Mutating a nanobody against an archaeal nucleotidyltransferase domain-containing protein

The target is a nucleotidyltransferase domain-containing protein from Archaea, possibly a single domain of it: MSKRKTSTISIKQMLEEIKTRLVSTFDPKKIILFGSYAWGDPREASDLDLYIIMKSADPPHRRTVKVVDILWDLLEEQDMDILVVTPEELETQLHKGDPFVKEIIERGEILYERDNE

The starting nanobody, numbered sequentially along its chain: QVQLVESGGGSVQAGGSLRLSCAASGRTDDIYGSAWFRQAPGKERENVAVIFAADGSTYYAESVKGRFTISRDNAKNTVYLQMNSLKPEDTAVYYCAAALLDPVNPYRLRFKMYWGQGTQVTVSS

The predicted pose of the binder on its target:
């Protein structure tokens, strides 16, 4: 009878919740889903791979931890691989021809993009 | 990788106390926070208490505030849950969990949860 006794939410619901928290807290320019959930064959234990582009005055490690601070309770449900860059850092990585960043931008699923951008 | 081993579970009368221990080994320096969860039969698993590595701040579920205390002994890499004034509704399997931050580079963190095997706590009326 019990469909699921865990508090597991669907990946779709999880992504919507993550989007809502990130947008309300950080006002990001863009949130991109990459990896197996975007272009692969996700399995139950697959990480959620998130690429977040936002303005920030913090050093890279500190802004990434701030993102983790608002998502930590979701870790019970889903492991995560989180990248956070500024628009300027993205441009630098693209100018260097970083193949990992190129793949994310070209093949990733845009979950959120700020208007006027 | 981190390995977590719980101990201290058992049976106790209502109003009694138990202390659970969670010994961590492996990449213990990368722990962002440690937590206790519990799952009673037929119920969803719930977070009971959290302790954060950076500043030692804590969080408690409303149902256990004032009765349970989470603490950490950094020298032993061990997290404790002191459970006082136990009630029959505290009966559950208790799980230790640790959240690890794995900094791949300055811009990228992997954020993963590791779990112990669980320890049974049974509170008789």
């Amino acid at each position: 009878m019990s469909k699921r006794k865990t508090s597991t939410i669907s990946i779709k619901q999880m992504l919507e919740e993550i989007k809502t928290r990130l947008v309300s807290t950080f006002d990001p320019k863009k949130i991109i889903l990459f990896g197996s959930y975007a272009w692969g064959d996700p399995r139950e234990a697959s990480d959620l791979d998130l690429y977040i582009i936002m303005k920030s005055a913090d050093p890279p490690h500190r802004r990434t931890v701030k993102v983790v601070d608002i998502l930590w309770d979701l870790l019970e449900e889903q492991d995560m691989d989180i990248l956070v860059v500024t628009p300027e850092e993205l441009e630098t990585q693209l100018h260097k021809g970083d193949p990992f960043v190129k793949e994310i931008i070209e093949r990733g699923e845009i979950l959120y993009e700020r208007d006027n951008e | 990788q981190v390995q977590l081993v719980e101990s201290g579970g058992g049976s106790v009368q209502a109003g009694g106390s138990l202390r659970l221990s969670c010994a961590a080994s492996g990449r213990t320096d990368d722990i962002y926070g440690s937590a206790w969860f519990r799952q009673a039969p037929g119920k969803e698993r719930e977070n009971v208490a959290v302790i954060f590595a950076a500043d030692g701040s804590t969080y408690y579920a409303e149902s256990v505030k004032g009765r349970f205390t989470i603490s950490r002994d950094n020298a032993k890499n061990t997290v404790y849950l002191q459970m006082n004034s136990l009630k029959p509704e505290d009966t559950a399997v208790y799980y230790c969990a640790a959240a690890l931050l794995d900094p791949v580079n300055p811009y990228r963190l992997r954020f993963k949860m590791y779990w112990g095997q669980g320890t049974q706590v049974t509170v008789s009326s």

All structures and outcomes here are computed predictions, and none is an experimental measurement.

1. Problem: In the starting nanobody, our first baseline, CDR3 residues R110 and K112 form salt bridges with target D81 and D47, respectively. What does R110K/K112R do? Solution: It is predicted to improve binding and becomes the baseline. K110 pairs with target D47 and D81, and R112 with target D47 and D79. The charge is unchanged, so the swap probably fits this acidic patch better.

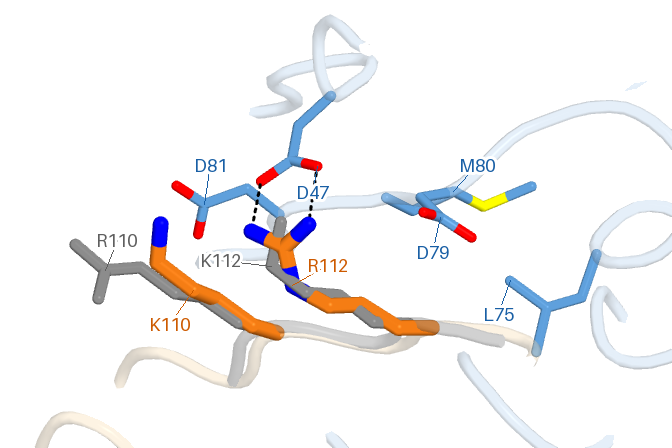
R110K/K112R, with old side chains gray and new ones orange, beside target residues in blue, including D47, D79 and D81. The close-ups each come from a single predicted structure, whose polar contacts are dashed; the text goes by what most predictions agree on, which may be fewer bonds.

2. Problem: Binder F52 in CDR2 rests against target W72, while G33 in CDR1 and A53 in CDR2 lack steady contacts. How does G33P/F52L/A53G fare? Solution: Predicted affinity decreases, and the baseline stays. The nanobody shifts, P33 meets target V68 and W72, and L52 and G53 reach target D69. Binder Y32 loses all three of those partners, which may outweigh the gains.

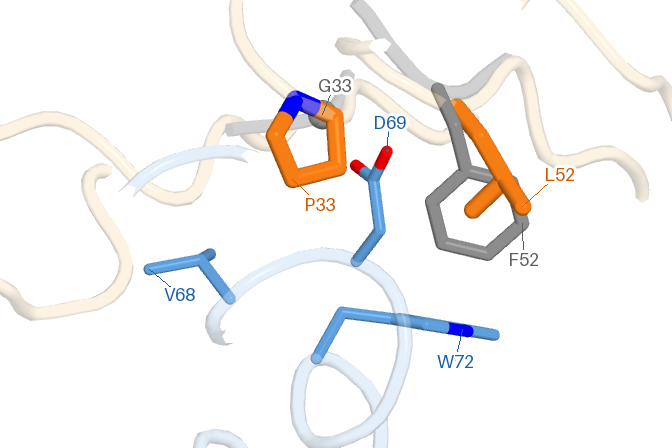
G33P and F52L near target V68, D69 and W72, with the old binder laid onto the new pose.

3. Problem: Binder Y32 touches target V68 and W72 and hydrogen-bonds to D69, while binder F52 also meets W72. What follows from Y32S/F52M? Solution: The candidate is predicted to bind far worse and cannot be placed reliably. Removing two rings around target W72 may cost too much packing.

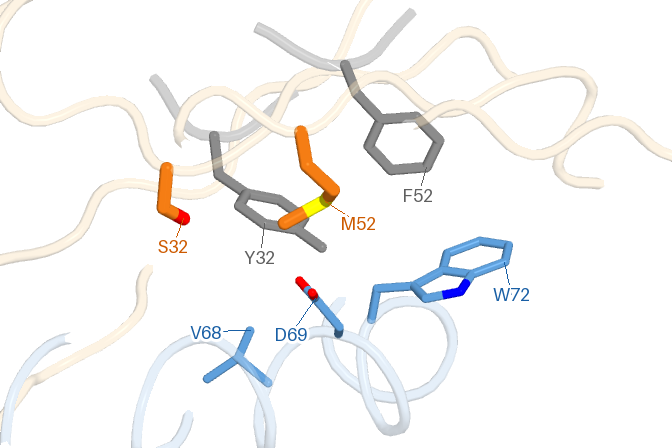
Y32S/F52M beside target V68, D69 and W72.

4. Problem: In CDR3, L101 touches target V68, F111 lies against target V68, W72 and L75, and R112 pairs with target D47 and D79. What about L101F/F111Y/R112P? Solution: The predicted effect is strongly negative, with no dependable binding arrangement. Proline removes a charge and restricts the backbone, making it a plausible cause, though these mutations cannot be separated.

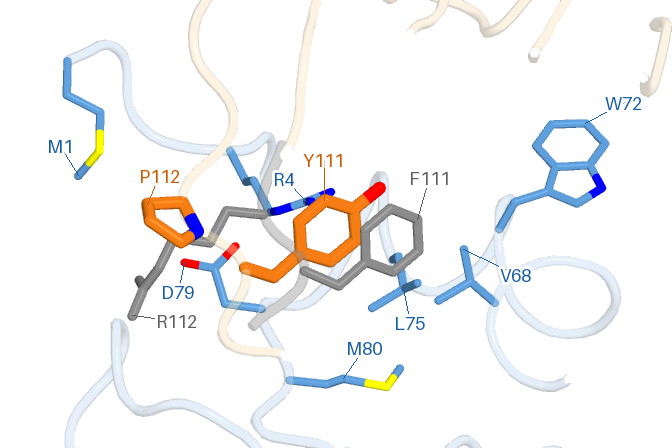
F111Y and R112P with target V68, W72, L75 and D79.

5. Problem: Binder L109 touches target T64 and pairs its backbone with target I82, while binder L101 and F111 share target V68. Does L101Y/L109R/F111I help? Solution: Predicted affinity falls sharply, and the nanobody's position is uncertain. A long, charged side chain at 109 and the loss of the ring at 111 may both disturb packing against the target helix.

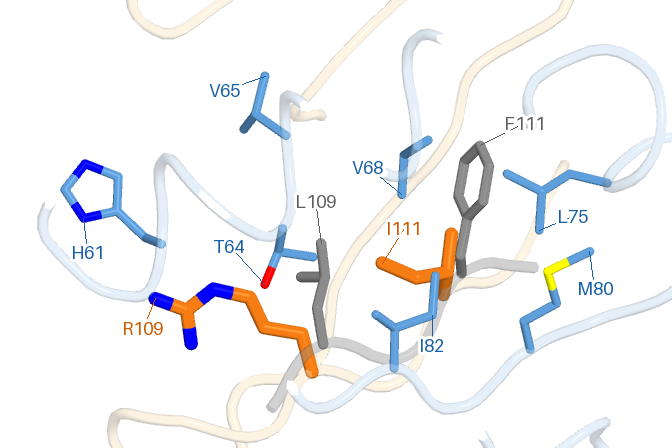
L109R and F111I near target T64, V68, L75 and I82.

6. Problem: The same two leucines contact target V68 and T64. What if both turn polar, in L101R/L109N? Solution: Predicted affinity is about the same, so the baseline stands. R101 only grazes target H61 and V65, while N109 keeps the backbone pairing and adds a hydrogen bond to target T64. That bond may help offset contacts lost elsewhere.

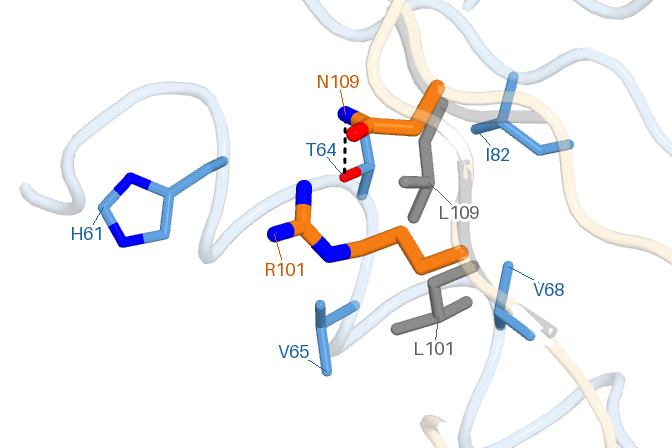
L101R/L109N with target H61, T64, V65 and V68.

7. Problem: Starting again from those leucines on target V68 and T64, what does L101D/L109I do? Solution: It is predicted to impair binding severely. The pose moves, with I109 retaining leucine's contacts and D101 just brushing target H61. Placing a carboxylate near a largely nonpolar patch may be costly, but the contacts do not explain so large a loss.

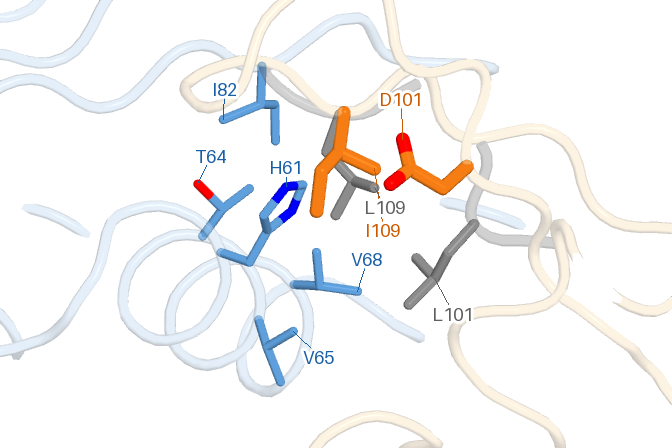
L101D/L109I with target H61, T64, V68 and I82.

8. Problem: Binder F52 touches target W72, binder A53 has no steady partner, and binder L109 meets target T64 and I82. How does F52L/A53G/L109N compare? Solution: This candidate is predicted to bind better and becomes the baseline. The mutated positions keep their contacts, while binder Y59, L101 and R108 gain packing with target W72, T64 and D81, respectively. Other contacts lapse, so small adjustments across the interface may be responsible, with no single mutation earning the credit.

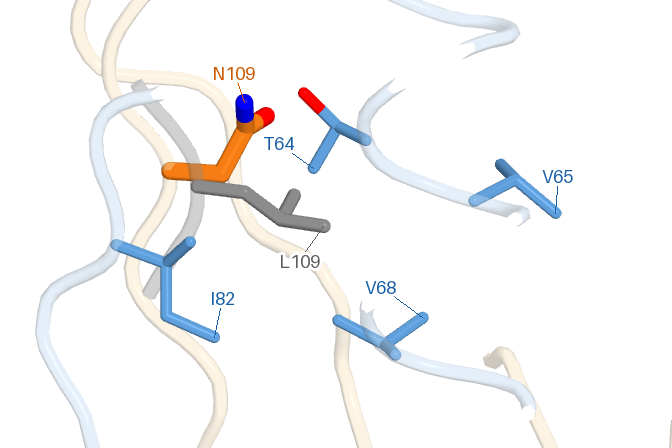
L109N beside target T64, V65, V68 and I82.

9. Problem: Y107 in CDR3 lies against target P60, V85 and E89, while binder K110 and R112 engage the acidic patch. What is the effect of Y107E/K110R/R112Y? Solution: Predicted affinity drops steeply, and no trustworthy pose emerges. Adding an acid while removing a positive charge probably suits this acidic surface poorly.

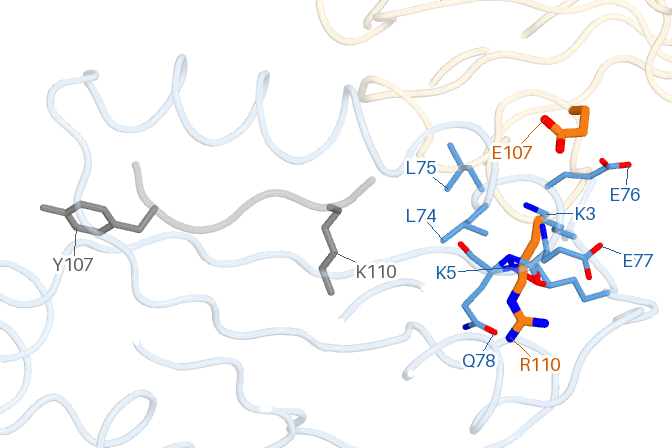
Y107E and K110R laid onto the baseline pose, with target K3, K5, E76 and E77.

10. Problem: Binder V104 has no steady contact, whereas binder R112 pairs with target D47 and touches D79. What happens with V104Y/R112Y? Solution: The candidate is predicted to bind much worse, and its contacts cannot be assigned. It shares R112Y with the previous candidate, which casts suspicion on the lost salt bridge, although bulk at 104 could also matter.

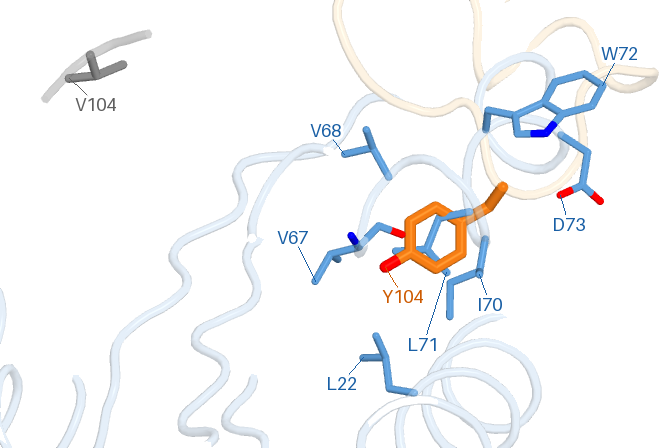
V104Y laid onto the baseline pose, with target V68, L71 and W72.

11. Problem: Y107F/K110R/R112Y keeps a ring where Y107 meets target P60, V85 and E89, and again alters both partners of target D47. How does it fare? Solution: The predicted effect is large and negative, leaving the pose unresolved. The ring at 107 is not enough, and R112Y remains the common suspect.

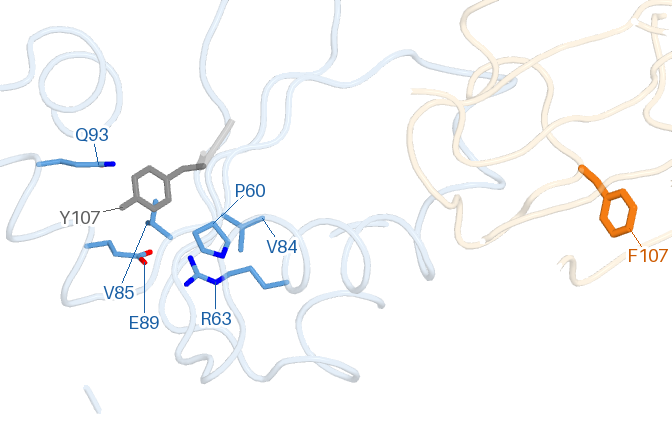
Y107F laid onto the baseline pose, with target P60, V84, V85 and E89.

12. Problem: Binder L101 now touches target T64 and V68, while binder V104 and N105 lack steady partners. What does L101R/V104Y/N105D bring? Solution: It is predicted to impair binding greatly, with no reliable placement. Since L101R is tolerated in candidate 6, the other mutations may be disturbing the loop's shape or charge.

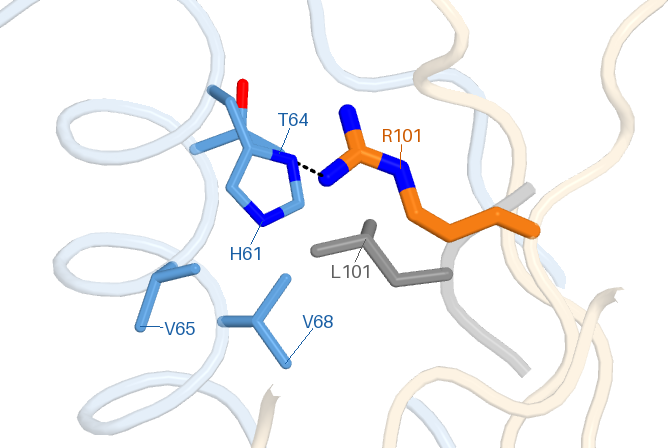
L101R near target H61, T64, V65 and V68.

13. Problem: Binder F111 nestles among target V68, W72, L75 and I82, flanked by the salt bridges of binder K110 and R112. What about K110V/F111H/R112Y? Solution: Predicted affinity decreases greatly, and the docking is uncertain. Losing two positive charges and making the ring more polar probably weakens both electrostatic attraction and hydrophobic packing.

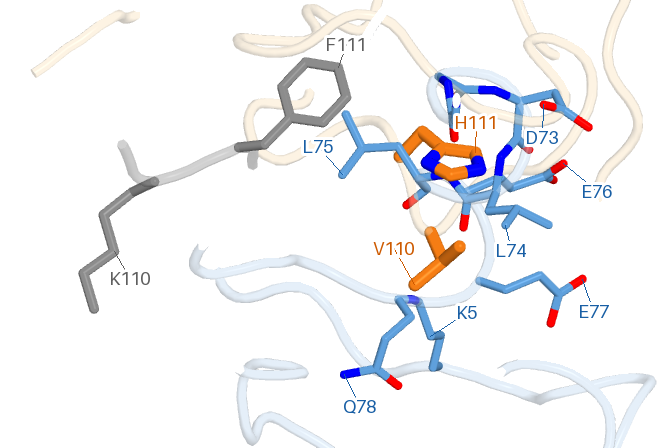
K110V and F111H laid onto the baseline pose, with target W72, L75 and E76.

14. Problem: Binder L52 touches target W72, binder Y107 meets target P60 and V85, and binder F111 occupies the nonpolar patch. How does L52Y/Y107L/F111K do? Solution: It is predicted to bind far worse, without a credible pose. Burying lysine's charge among nonpolar residues is a likely penalty, though the other mutations may contribute.

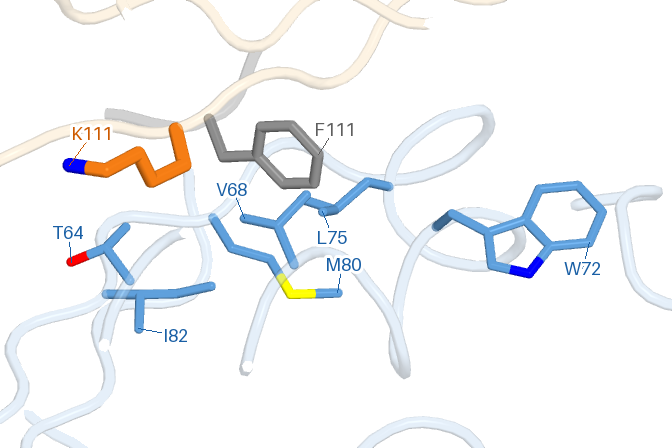
F111K among target V68, W72, L75 and I82.

15. Problem: Binder G33 and D102 make no steady contacts, and binder L101 rests on target T64 and V68. What comes of G33P/L101R/D102L? Solution: Predicted affinity increases, and this candidate becomes the baseline. In a shifted pose, P33 sits against target V68, D69 and W72, and binder A35 and F37 also reach W72. Neither R101 nor L102 holds a steady contact. The new packing may explain the gain, but G33P also occurs in the unfavorable candidate 2, so its companions probably matter.

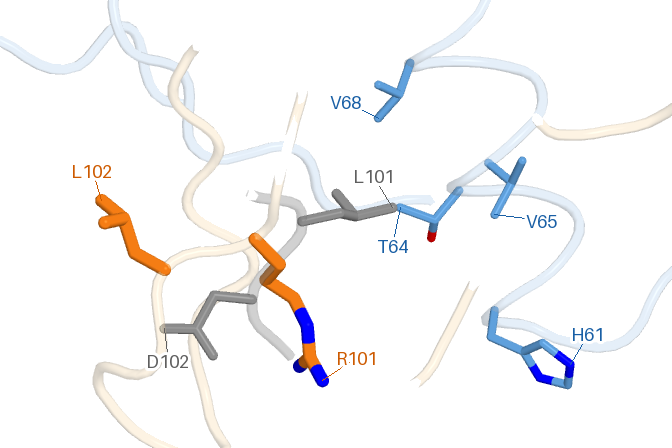
L101R and D102L with target H61, T64, V65 and V68.

16. Problem: Binder Y32 now touches target V65 and V68, and binder F111 contacts target T64, V68, L75 and I82. What does Y32F/F111Y change? Solution: The predicted effect is roughly neutral, and the baseline is kept. Y111 preserves phenylalanine's contacts, suggesting room for a hydroxyl. F32 loses steady contact, perhaps offset by binder I31 reaching target V65.

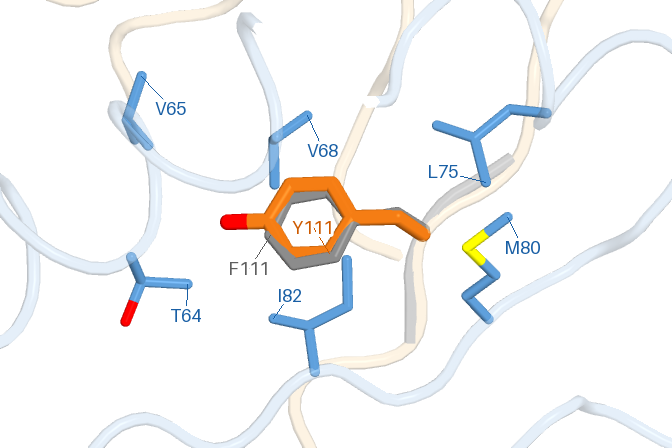
F111Y among target T64, V68, L75 and I82.

The best design is candidate 15, which carries G33P/F52L/A53G/L101R/D102L/L109N/R110K/K112R, has a confidently modelled interface and is predicted to bind far better than the start: QVQLVESGGGSVQAGGSLRLSCAASGRTDDIYPSAWFRQAPGKERENVAVILGADGSTYYAESVKGRFTISRDNAKNTVYLQMNSLKPEDTAVYYCAAALRLPVNPYRNKFRMYWGQGTQVTVSS

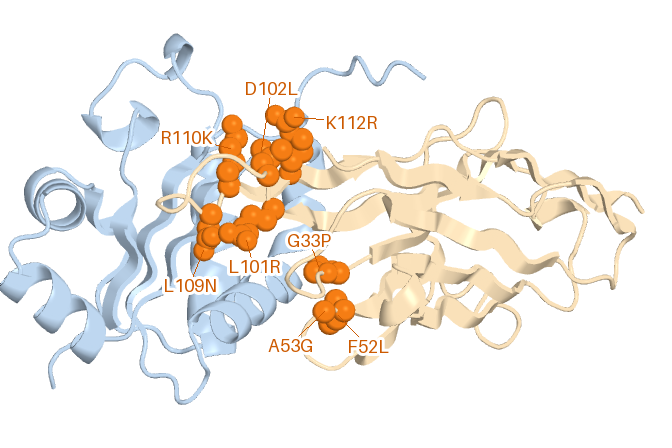
The whole final complex, with the target pale blue, the binder pale orange and side chains that differ from the start as orange spheres.

What does this target want from a binder? The predictions favor a CDR3 whose backbone pairs with target I82 and M80 through positions 109 and 111. Asparagine suits 109, and phenylalanine or tyrosine at 111 covers the nonpolar patch. Positive side chains at binder 108, 110 and 112 complement target D47, D49, D79 and D81.

Along the target helix, the predictions favor nonpolar packing around W72 from binder P33, A35, F37, V50 and M113. Backbone hydrogen bonds run from binder 53 and 54 to target D69, and binder R45 pairs with target E76. Binder positions 101 and 107, both in contact at the start, lie outside the final interface.

The predictions disfavor candidates that remove the charge at binder 112, put isoleucine, histidine or lysine at 111, strip the rings from 32 and 52 together, or add acids to CDR3. Each of these changes comes with other mutations, so the warnings are inferences from combinations.